# A nanobody against Pontimonas thioredoxin

## The starting design

The starting design is a 124-residue nanobody (VHH) that spans a helix and neighbouring strands of thioredoxin from Pontimonas. Every structure and effect here is predicted, with no input from binding measurements.

Target sequence: MPVTITLIGKPGCHLCDDARAVIAEVADDALDVEFDEVSLDDNPLWSELYGELIPVVLVNGKELAHWRVDKKELSHAVNTALAEAS

Starting nanobody: QVQLVESGGGLVQTGDSLRLSCAASGRTENLNILGWFRQAPGKERELVAAIFIVFGPTYYADFAKGRFTISRDNAKNMLYLRMSSLKPEDTAVYYCAAFEPIYVGRRAVLEIYWGQGTQVTVSS

Predicted complex (target, then binder):
């Protein structure tokens, strides 16, 4: 079962671009990792709740970080989730 | 599997204070956000305030800033909304809400659990 990294963000968000780059590095280093984005532009409820916190990174739905995400922290969370799935 | 039960609503006068309570039960360990919404007659349901369980910050709608305070008692699984300086415009049914991210495939969706609501009526 793959581990899913979810980014809550929007287009034109510079901090979101930084988060995407960190996620790409972590996803490149691991098997069975999936990535998806929730865009606030098309999701009014998400925008109301998360609008001042974006970018938000979830690992299998668990809130990991907001505004900035550390590569080591994300790698650890992903590896922990992969171990639990096996 | 989350159950939310609101209490504390009622009829009050302009300028009064009122505290709403919400008891959460069931499988609450995966919830990310707890909040209060309200719906006045003929209007859409709107967010009043929210609290992030893991991250910690609180959110307030503009009409609530300076007048309303959201708080949580972790030990009792209780969510509160303290409302002060109440106005007739605050008349609405107030709903407790809880949010859990769930997945349909890889797509995250917010599962929403609602209480049944408690009426607040502010007379002039």
């Amino acid at each position: 079962m793959p581990v899913t990294i979810t980014l809550i963000g929007k287009p034109g968000c510079h901090l979101c671009d930084d988060a995407r780059a960190v996620i790409a590095e972590v996803a490149d280093d691991a098997l069975d990792v999936e990535f998806d984005e929730v865009s606030l532009d098309d999701n009014p409820l998400w925008s109301e709740l998360y609008g001042e916190l974006i970018p938000v990174v979830l690992v299998n739905g668990k809130e990991l970080a907001h505004w900035r995400v550390d590569k080591k922290e994300l790698s650890h969370a992903v590896n922990t989730a992969l171990a639990e799935a096996s | 599997q989350v159950q939310l039960v609101e209490s504390g609503g009622g009829l009050v006068q302009t300028g009064d204070s009122l505290r709403l309570s919400c008891a959460a039960s069931g499988r609450t360990e995966n919830l990310n956000i707890l909040g209060w919404f309200r719906q006045a007659p003929g209007k859409e349901r709107e967010l009043v305030a929210a609290i992030f369980i893991v991250f910690g910050p609180t959110y307030y709608a503009d009409f609530a800033k300076g007048r309303f305070t959201i708080s949580r008692d972790n030990a009792k699984n209780m969510l509160y909304l303290r409302m002060s300086s109440l106005k007739p415009e605050d008349t609405a049914v107030y709903y407790c809400a809880a949010f859990e991210p769930i997945y349909v495939g890889r797509r995250a969706v917010l599962e929403i659990y609602w209480g049944q609501g408690t009426q607040v009526t502010v007379s002039s």

Numbering is sequential along each chain, not an antibody scheme. Binder Ile33, Phe52 and Phe99 cover the target's helix around Leu45, Leu49 and Tyr50. Binder Phe55 lies across target Val56 and Glu63 to His66, while binder Asn32 hydrogen-bonds to Glu63 and the Gly61 backbone. In CDR3, Tyr103 reaches target Thr4, Thr6, Asn60 and Gly61, and Arg107 forms a salt bridge with target Asp36.

Each trial mutates the reference, the best nanobody so far. Mutations come in groups, so explanations are inferences.

## CDR3 against the sheet and helix

Trial 1. The short version for p.Tyr59Asp + p.Tyr103Pro + p.Arg106Pro: likely worse binding. Pro103 cannot make the tyrosine's hydrogen bonds to target Thr6 and Gly61, and Pro106 only grazes target Asp36, where arginine rested. Asp59 also puts a negative charge near target Glu48.

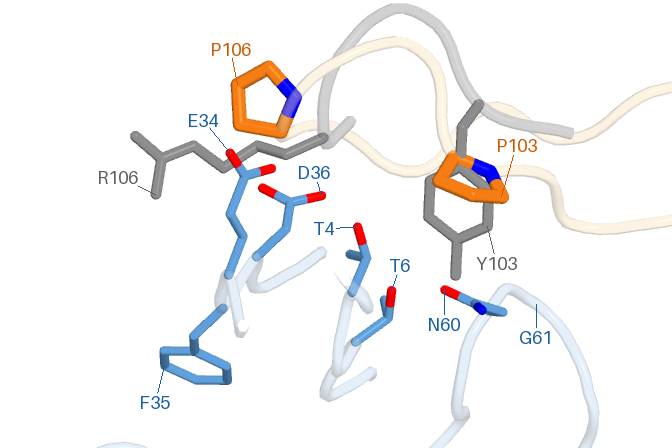
The p.Tyr103Pro + p.Arg106Pro sites near target Thr4, Thr6, Asp36 and Gly61, with old side chains gray, new ones orange and target residues blue. The close-ups each come from a single predicted structure, whose polar contacts are dashed; the text goes by what most predictions agree on, which may be fewer bonds.

Trial 2. For the p.Pro101Ile + p.Arg106Gly + p.Arg107His variant, the interface is predicted to bind better. Pro101 touched target Leu58 and Gly61, whereas Ile101 reaches Ile8, Trp46 and Leu58, a hydrophobic cluster suited to its branched side chain. That may outweigh the changes at target Asp36, where Gly106 makes little contact and His107 swaps the salt bridge for a hydrogen bond. This variant becomes the reference.

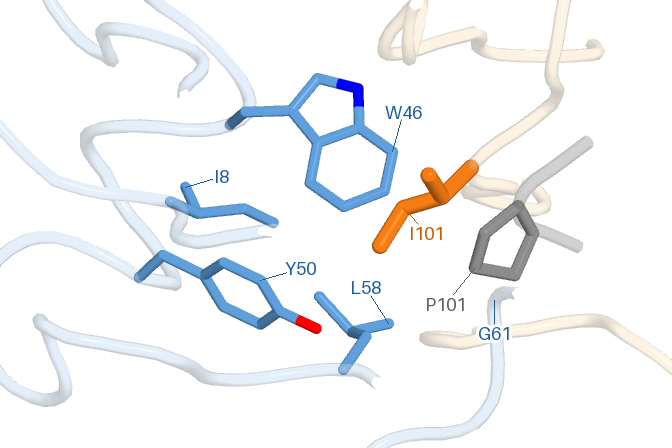
The p.Pro101Ile site with target Ile8, Trp46 and Leu58.

Trial 3. If p.Ala50Val + p.Leu110Tyr is tested, it should come out behind the reference. Tyr110 gives up leucine's contacts with target Val38 and Asn43 and turns toward Leu49 and Tyr50, hydrogen-bonding to the latter. Binder positions 47, 50 and 52 all loosen from target Leu49, suggesting that the added bulk disturbs the fit.

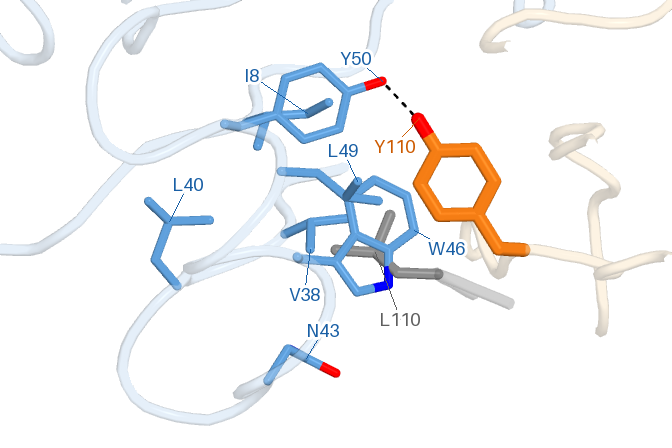
The p.Leu110Tyr site with target Val38, Asn43, Trp46, Leu49 and Tyr50.

## Contacts at His66, Glu63 and Asp36

Trial 4. Predicted binding strength for the p.Gly56Glu + p.Pro57Ile variant is higher than for the reference. Both old residues only brushed target Leu53. Ile57 now rests against target His66, and binder Val54 gains Lys62. Glu56 finds no lasting partner, so isoleucine's longer nonpolar reach is the more visible explanation. Both mutations are carried forward.

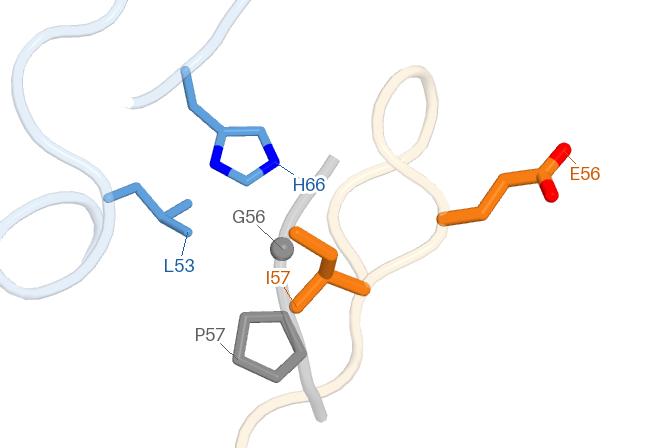
The p.Gly56Glu + p.Pro57Ile sites beside target Leu53 and His66.

Trial 5. Entry for p.Asn32Lys + p.Leu110Phe: a predicted regression from the reference. Lys32 turns the hydrogen bond with target Glu63 into a salt bridge, and Phe110 trades target Leu45 for Ile8, Val38, Leu40 and Asn43. The larger residues may shift the loops, since binder Tyr103 leaves Thr4 and Asn60, and Val54 leaves Lys62.

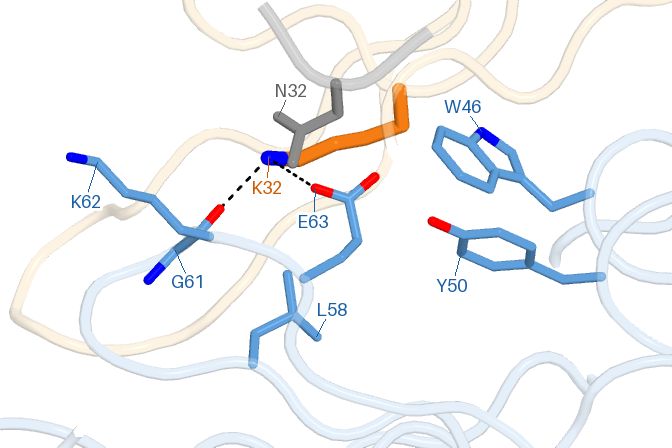
The p.Asn32Lys site with target Trp46, Gly61 and Glu63.

Trial 6. The short version for p.Glu29Asp + p.His107Arg: likely no change. Neither acid at position 29 holds on to the target. Arg107 only skims target Asp36, so the hydrogen bond from His107 appears dispensable. The reference stays.

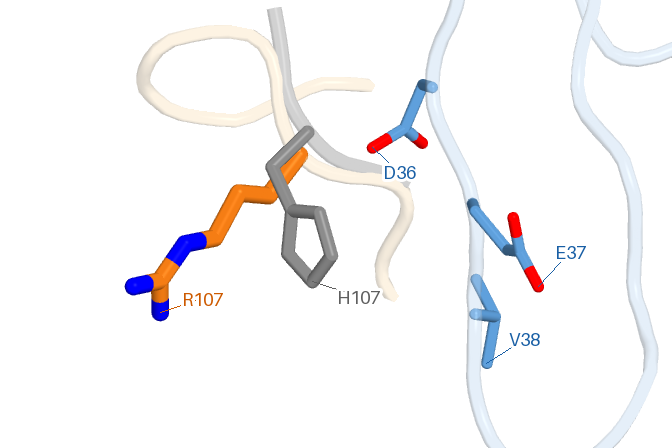
The p.His107Arg site near target Asp36.

Trial 7. The p.Asn32Asp + p.Phe99Leu + p.His107Arg variant is expected to bind worse. Asp32 replaces a hydrogen-bond donor with a negative charge beside target Glu63, and Leu99 scarcely reaches target Leu45 and Leu49, which phenylalanine covered. A salt bridge from Arg107 to target Asp36 apparently does not compensate.

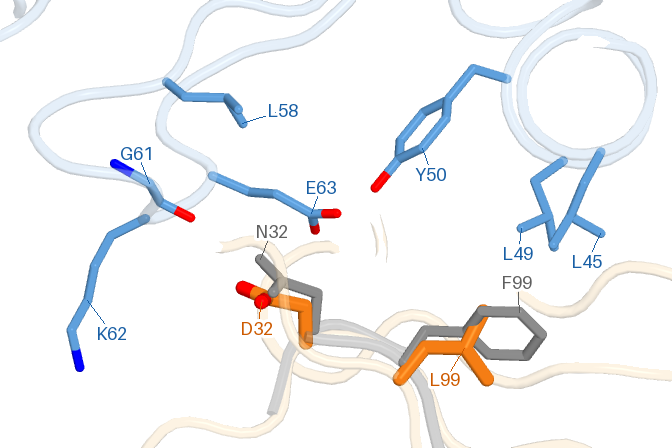
The p.Asn32Asp + p.Phe99Leu sites with target Glu63, Leu45 and Leu49.

Trial 8. If tested, p.Ile57Pro + p.Gly106Arg + p.His107Arg should fall behind the reference. Pro57 contacts target Leu53 instead of His66. Arg106 reaches target Glu34 and Asp36, but binder Ala108 loses its backbone hydrogen bond to Asp36, which Arg107 hardly meets. Since Arg107 made no apparent difference in trial 6, positions 57 and 106 are the likelier causes.

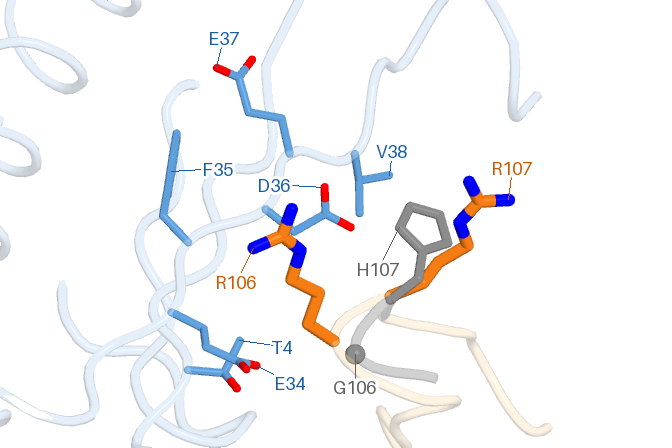
The p.Gly106Arg + p.His107Arg sites facing target Glu34 and Asp36.

## CDR2 and the strand from Lys62 to His66

Trial 9. Modelled binding strength for p.Val54Tyr + p.Phe55Tyr + p.Ile57Gln is far lower than for the reference. Tyr55 hydrogen-bonds to target Glu63 and His66 but loses the nonpolar Val56 and Ala65, perhaps because its hydroxyl is hard to bury. Tyr54 and Gln57 let go of target Lys62 and His66, respectively, and binder Asn32 separates from Glu63.

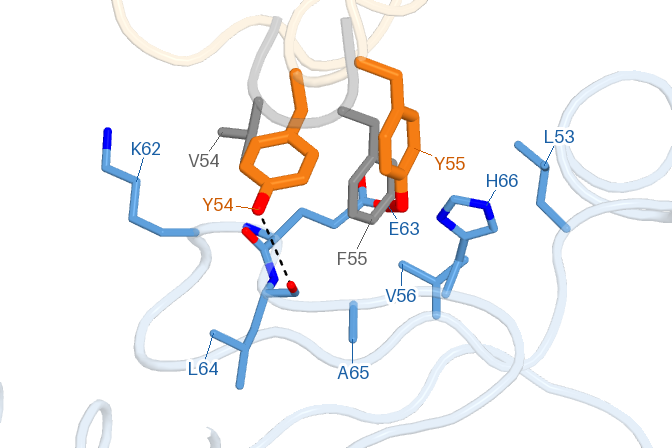
The p.Val54Tyr + p.Phe55Tyr sites with target Val56, Lys62, Glu63 and His66.

Trial 10. Entry for p.Phe52Tyr + p.Phe55Ile: a large predicted regression. Tyr52 keeps its helix contacts and adds a hydrogen bond to the backbone of target Leu49. Ile55 retains only target Leu53, suggesting that a branched side chain cannot span the surface a flat ring covers. Binder Asn32 also loses its hydrogen bonds.

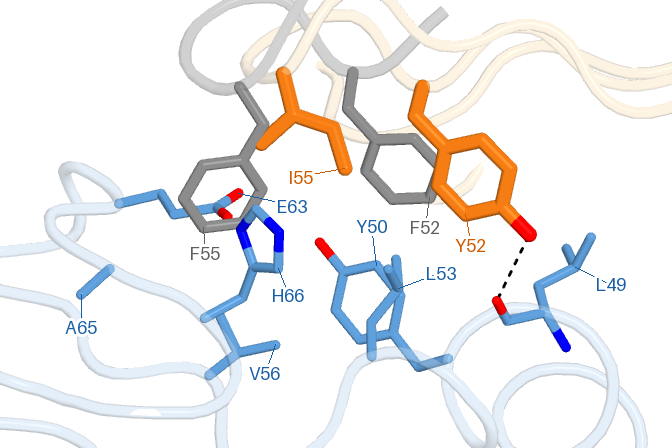
The p.Phe52Tyr + p.Phe55Ile sites with target Leu49, Leu53, Val56 and His66.

Trial 11. The short version for p.Phe55Asn + p.His107Lys: likely much worse binding. Small, polar Asn55 abandons the whole phenylalanine patch, and Lys107 only brushes target Asp36. Position 107 tolerated a similar loss earlier, which points toward position 55.

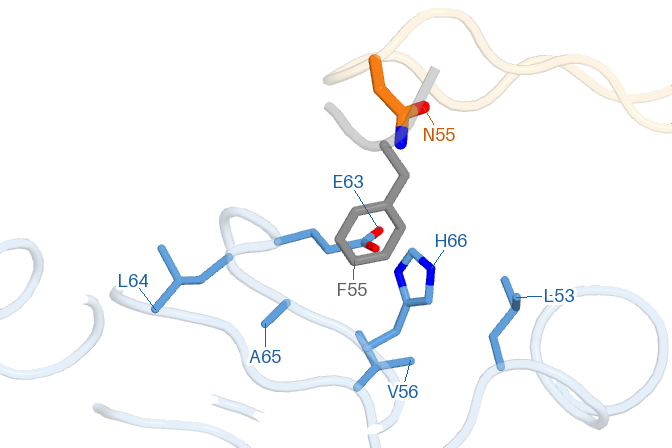
The p.Phe55Asn site facing target Leu53, Val56 and Glu63 to His66.

Trial 12. For the p.Asn32Arg + p.Phe55His variant, the interface is computed to bind worse. His55 keeps a ring against target Leu53 and His66 and hydrogen-bonds to Glu63, but misses Val56 and Ala65, so it seems only a partial substitute. Arg32 leaves target Glu63 for Trp46.

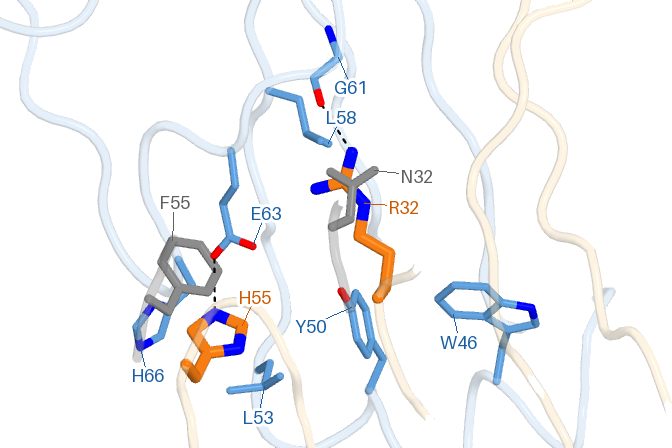
The p.Asn32Arg + p.Phe55His sites with target Trp46, Leu53, Glu63 and His66.

## The Gly61 turn and the helix face

Trial 13. If p.Asn32Arg + p.Val54Lys + p.Leu110Ile is tested, it should finish far behind the reference. Arg32 gains a salt bridge to target Glu63 but loses the Gly61 hydrogen bond. Lys54 bonds to the Glu63 backbone and leaves target Lys62, while Ile110 keeps leucine's partners. Crowding positive charges near Lys62 may hurt, though the contacts do not explain so large a drop.

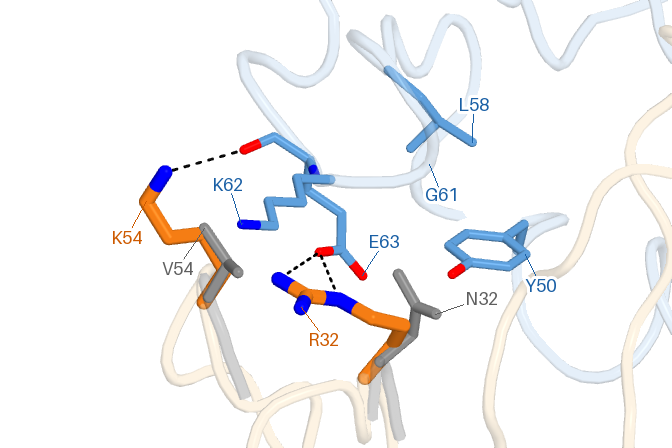
The p.Asn32Arg + p.Val54Lys sites with target Gly61, Lys62 and Glu63.

Trial 14. Predicted binding strength for p.Asn32His + p.Phe52Val is about level with the reference. His32 preserves the hydrogen bond to target Glu63, though not the one to Gly61. Val52 keeps only target Tyr50, but binder Ala50 and Tyr59 engage Leu49, possibly making up for the missing ring. Neither mutation is kept.

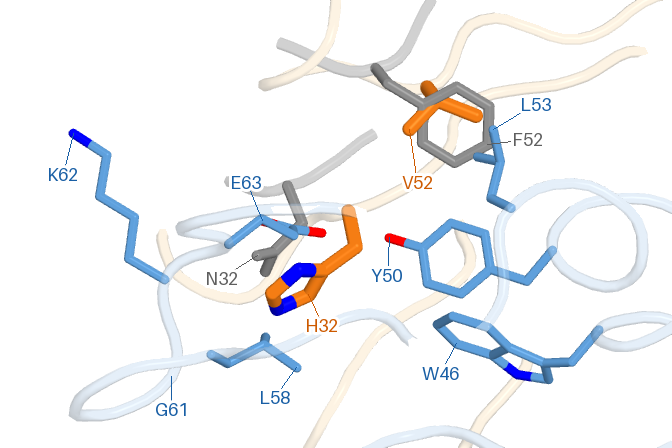
The p.Asn32His + p.Phe52Val sites with target Leu49, Tyr50, Gly61 and Glu63.

Trial 15. Entry for p.Asn32Arg + p.Ile101Phe + p.Tyr103Pro: a steep predicted regression. Phe101 moves from target Trp46 and Tyr50 toward Thr6 and Ile8, and Pro103 keeps only Asn60 of the tyrosine's partners. CDR3 probably fits less well, despite a salt bridge from Arg32 to target Glu63.

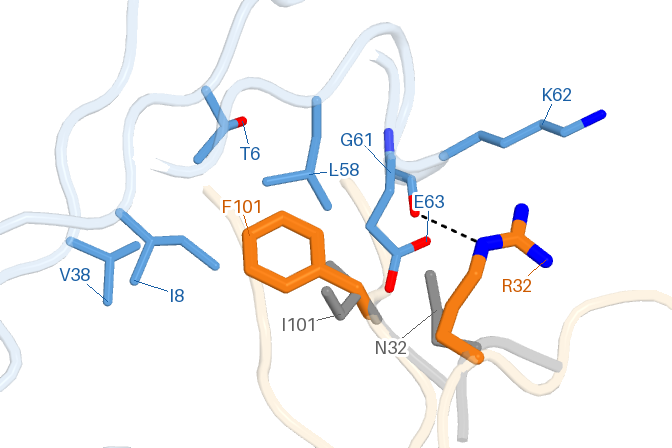
The p.Asn32Arg + p.Ile101Phe sites with target Thr6, Ile8, Leu58 and Glu63.

Trial 16. The short version for p.Phe99Ile + p.Glu111Pro: likely worse binding. Ile99 loses target Leu45 and hardly reaches Leu49, echoing leucine's shortfall in trial 7. Position 111 stays clear of the target, although proline could alter the loop's shape.

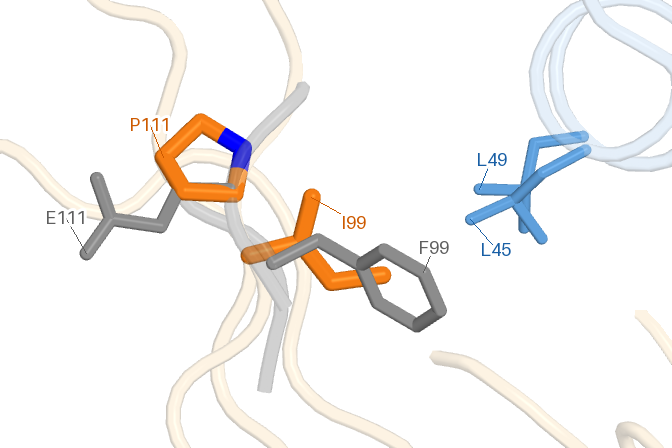
The p.Phe99Ile + p.Glu111Pro sites, shown with target Leu45 and Leu49.

Trial 17. For the p.Phe52Ile + p.Tyr103Phe variant, the interface is predicted to bind better. Phe103 still lies against target Thr4, Asn60 and Gly61 without tyrosine's hydrogen bonds, suggesting that the ring is what matters. Ile52 keeps only target Tyr50, while binder Asn32 and Ile33 gain Trp46 and Ala50 gains Leu49. The smaller residue may let the helix sit closer. Both mutations are kept.

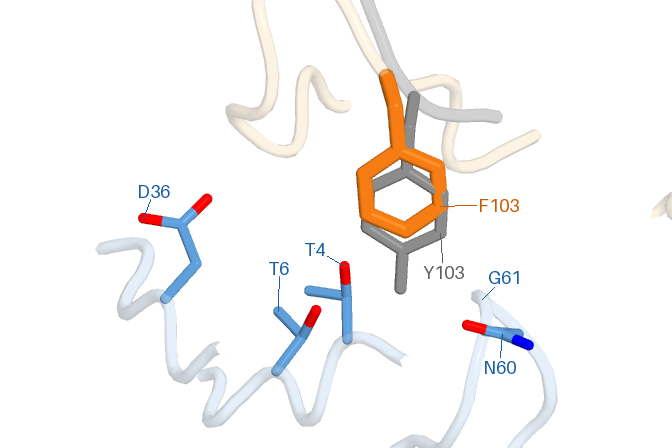
The p.Tyr103Phe site with target Thr4, Thr6, Asn60 and Gly61.

## The resulting complex

The best design is p.Phe52Ile + p.Gly56Glu + p.Pro57Ile + p.Pro101Ile + p.Tyr103Phe + p.Arg106Gly + p.Arg107His. It is predicted to bind far better than the start, with a confidently modelled interface.

Final nanobody: QVQLVESGGGLVQTGDSLRLSCAASGRTENLNILGWFRQAPGKERELVAAIIIVFEITYYADFAKGRFTISRDNAKNMLYLRMSSLKPEDTAVYYCAAFEIIFVGGHAVLEIYWGQGTQVTVSS

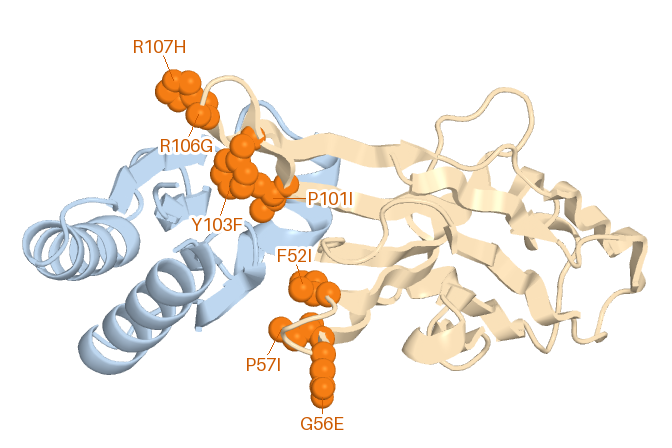
The whole complex, with the target pale blue, the binder pale orange and side chains that differ from the start as orange spheres.

## What the target wants

The predictions favor nonpolar side chains of the right shape. On the binder, that means Phe55 over target Val56 and Glu63 to His66, Phe99 on the helix's Leu45 and Leu49, Ile101 against Trp46 and Leu58, and a ring at 103 by Thr4 and the Gly61 turn. Moderate aliphatic residues suit binder positions 52, 54, 57 and 110. Neutral Asn32 serves target Gly61 and Glu63, and histidine appears tolerable there.

The predictions disfavor variants that replace Phe55 or Phe99, put proline at 103, add a ring at 110, or place a charge at 32. Extra salt bridges to target Asp36 or Glu63 bring no evident predicted benefit. Because no mutation is tried alone, the preferences that recur across trials are the best supported.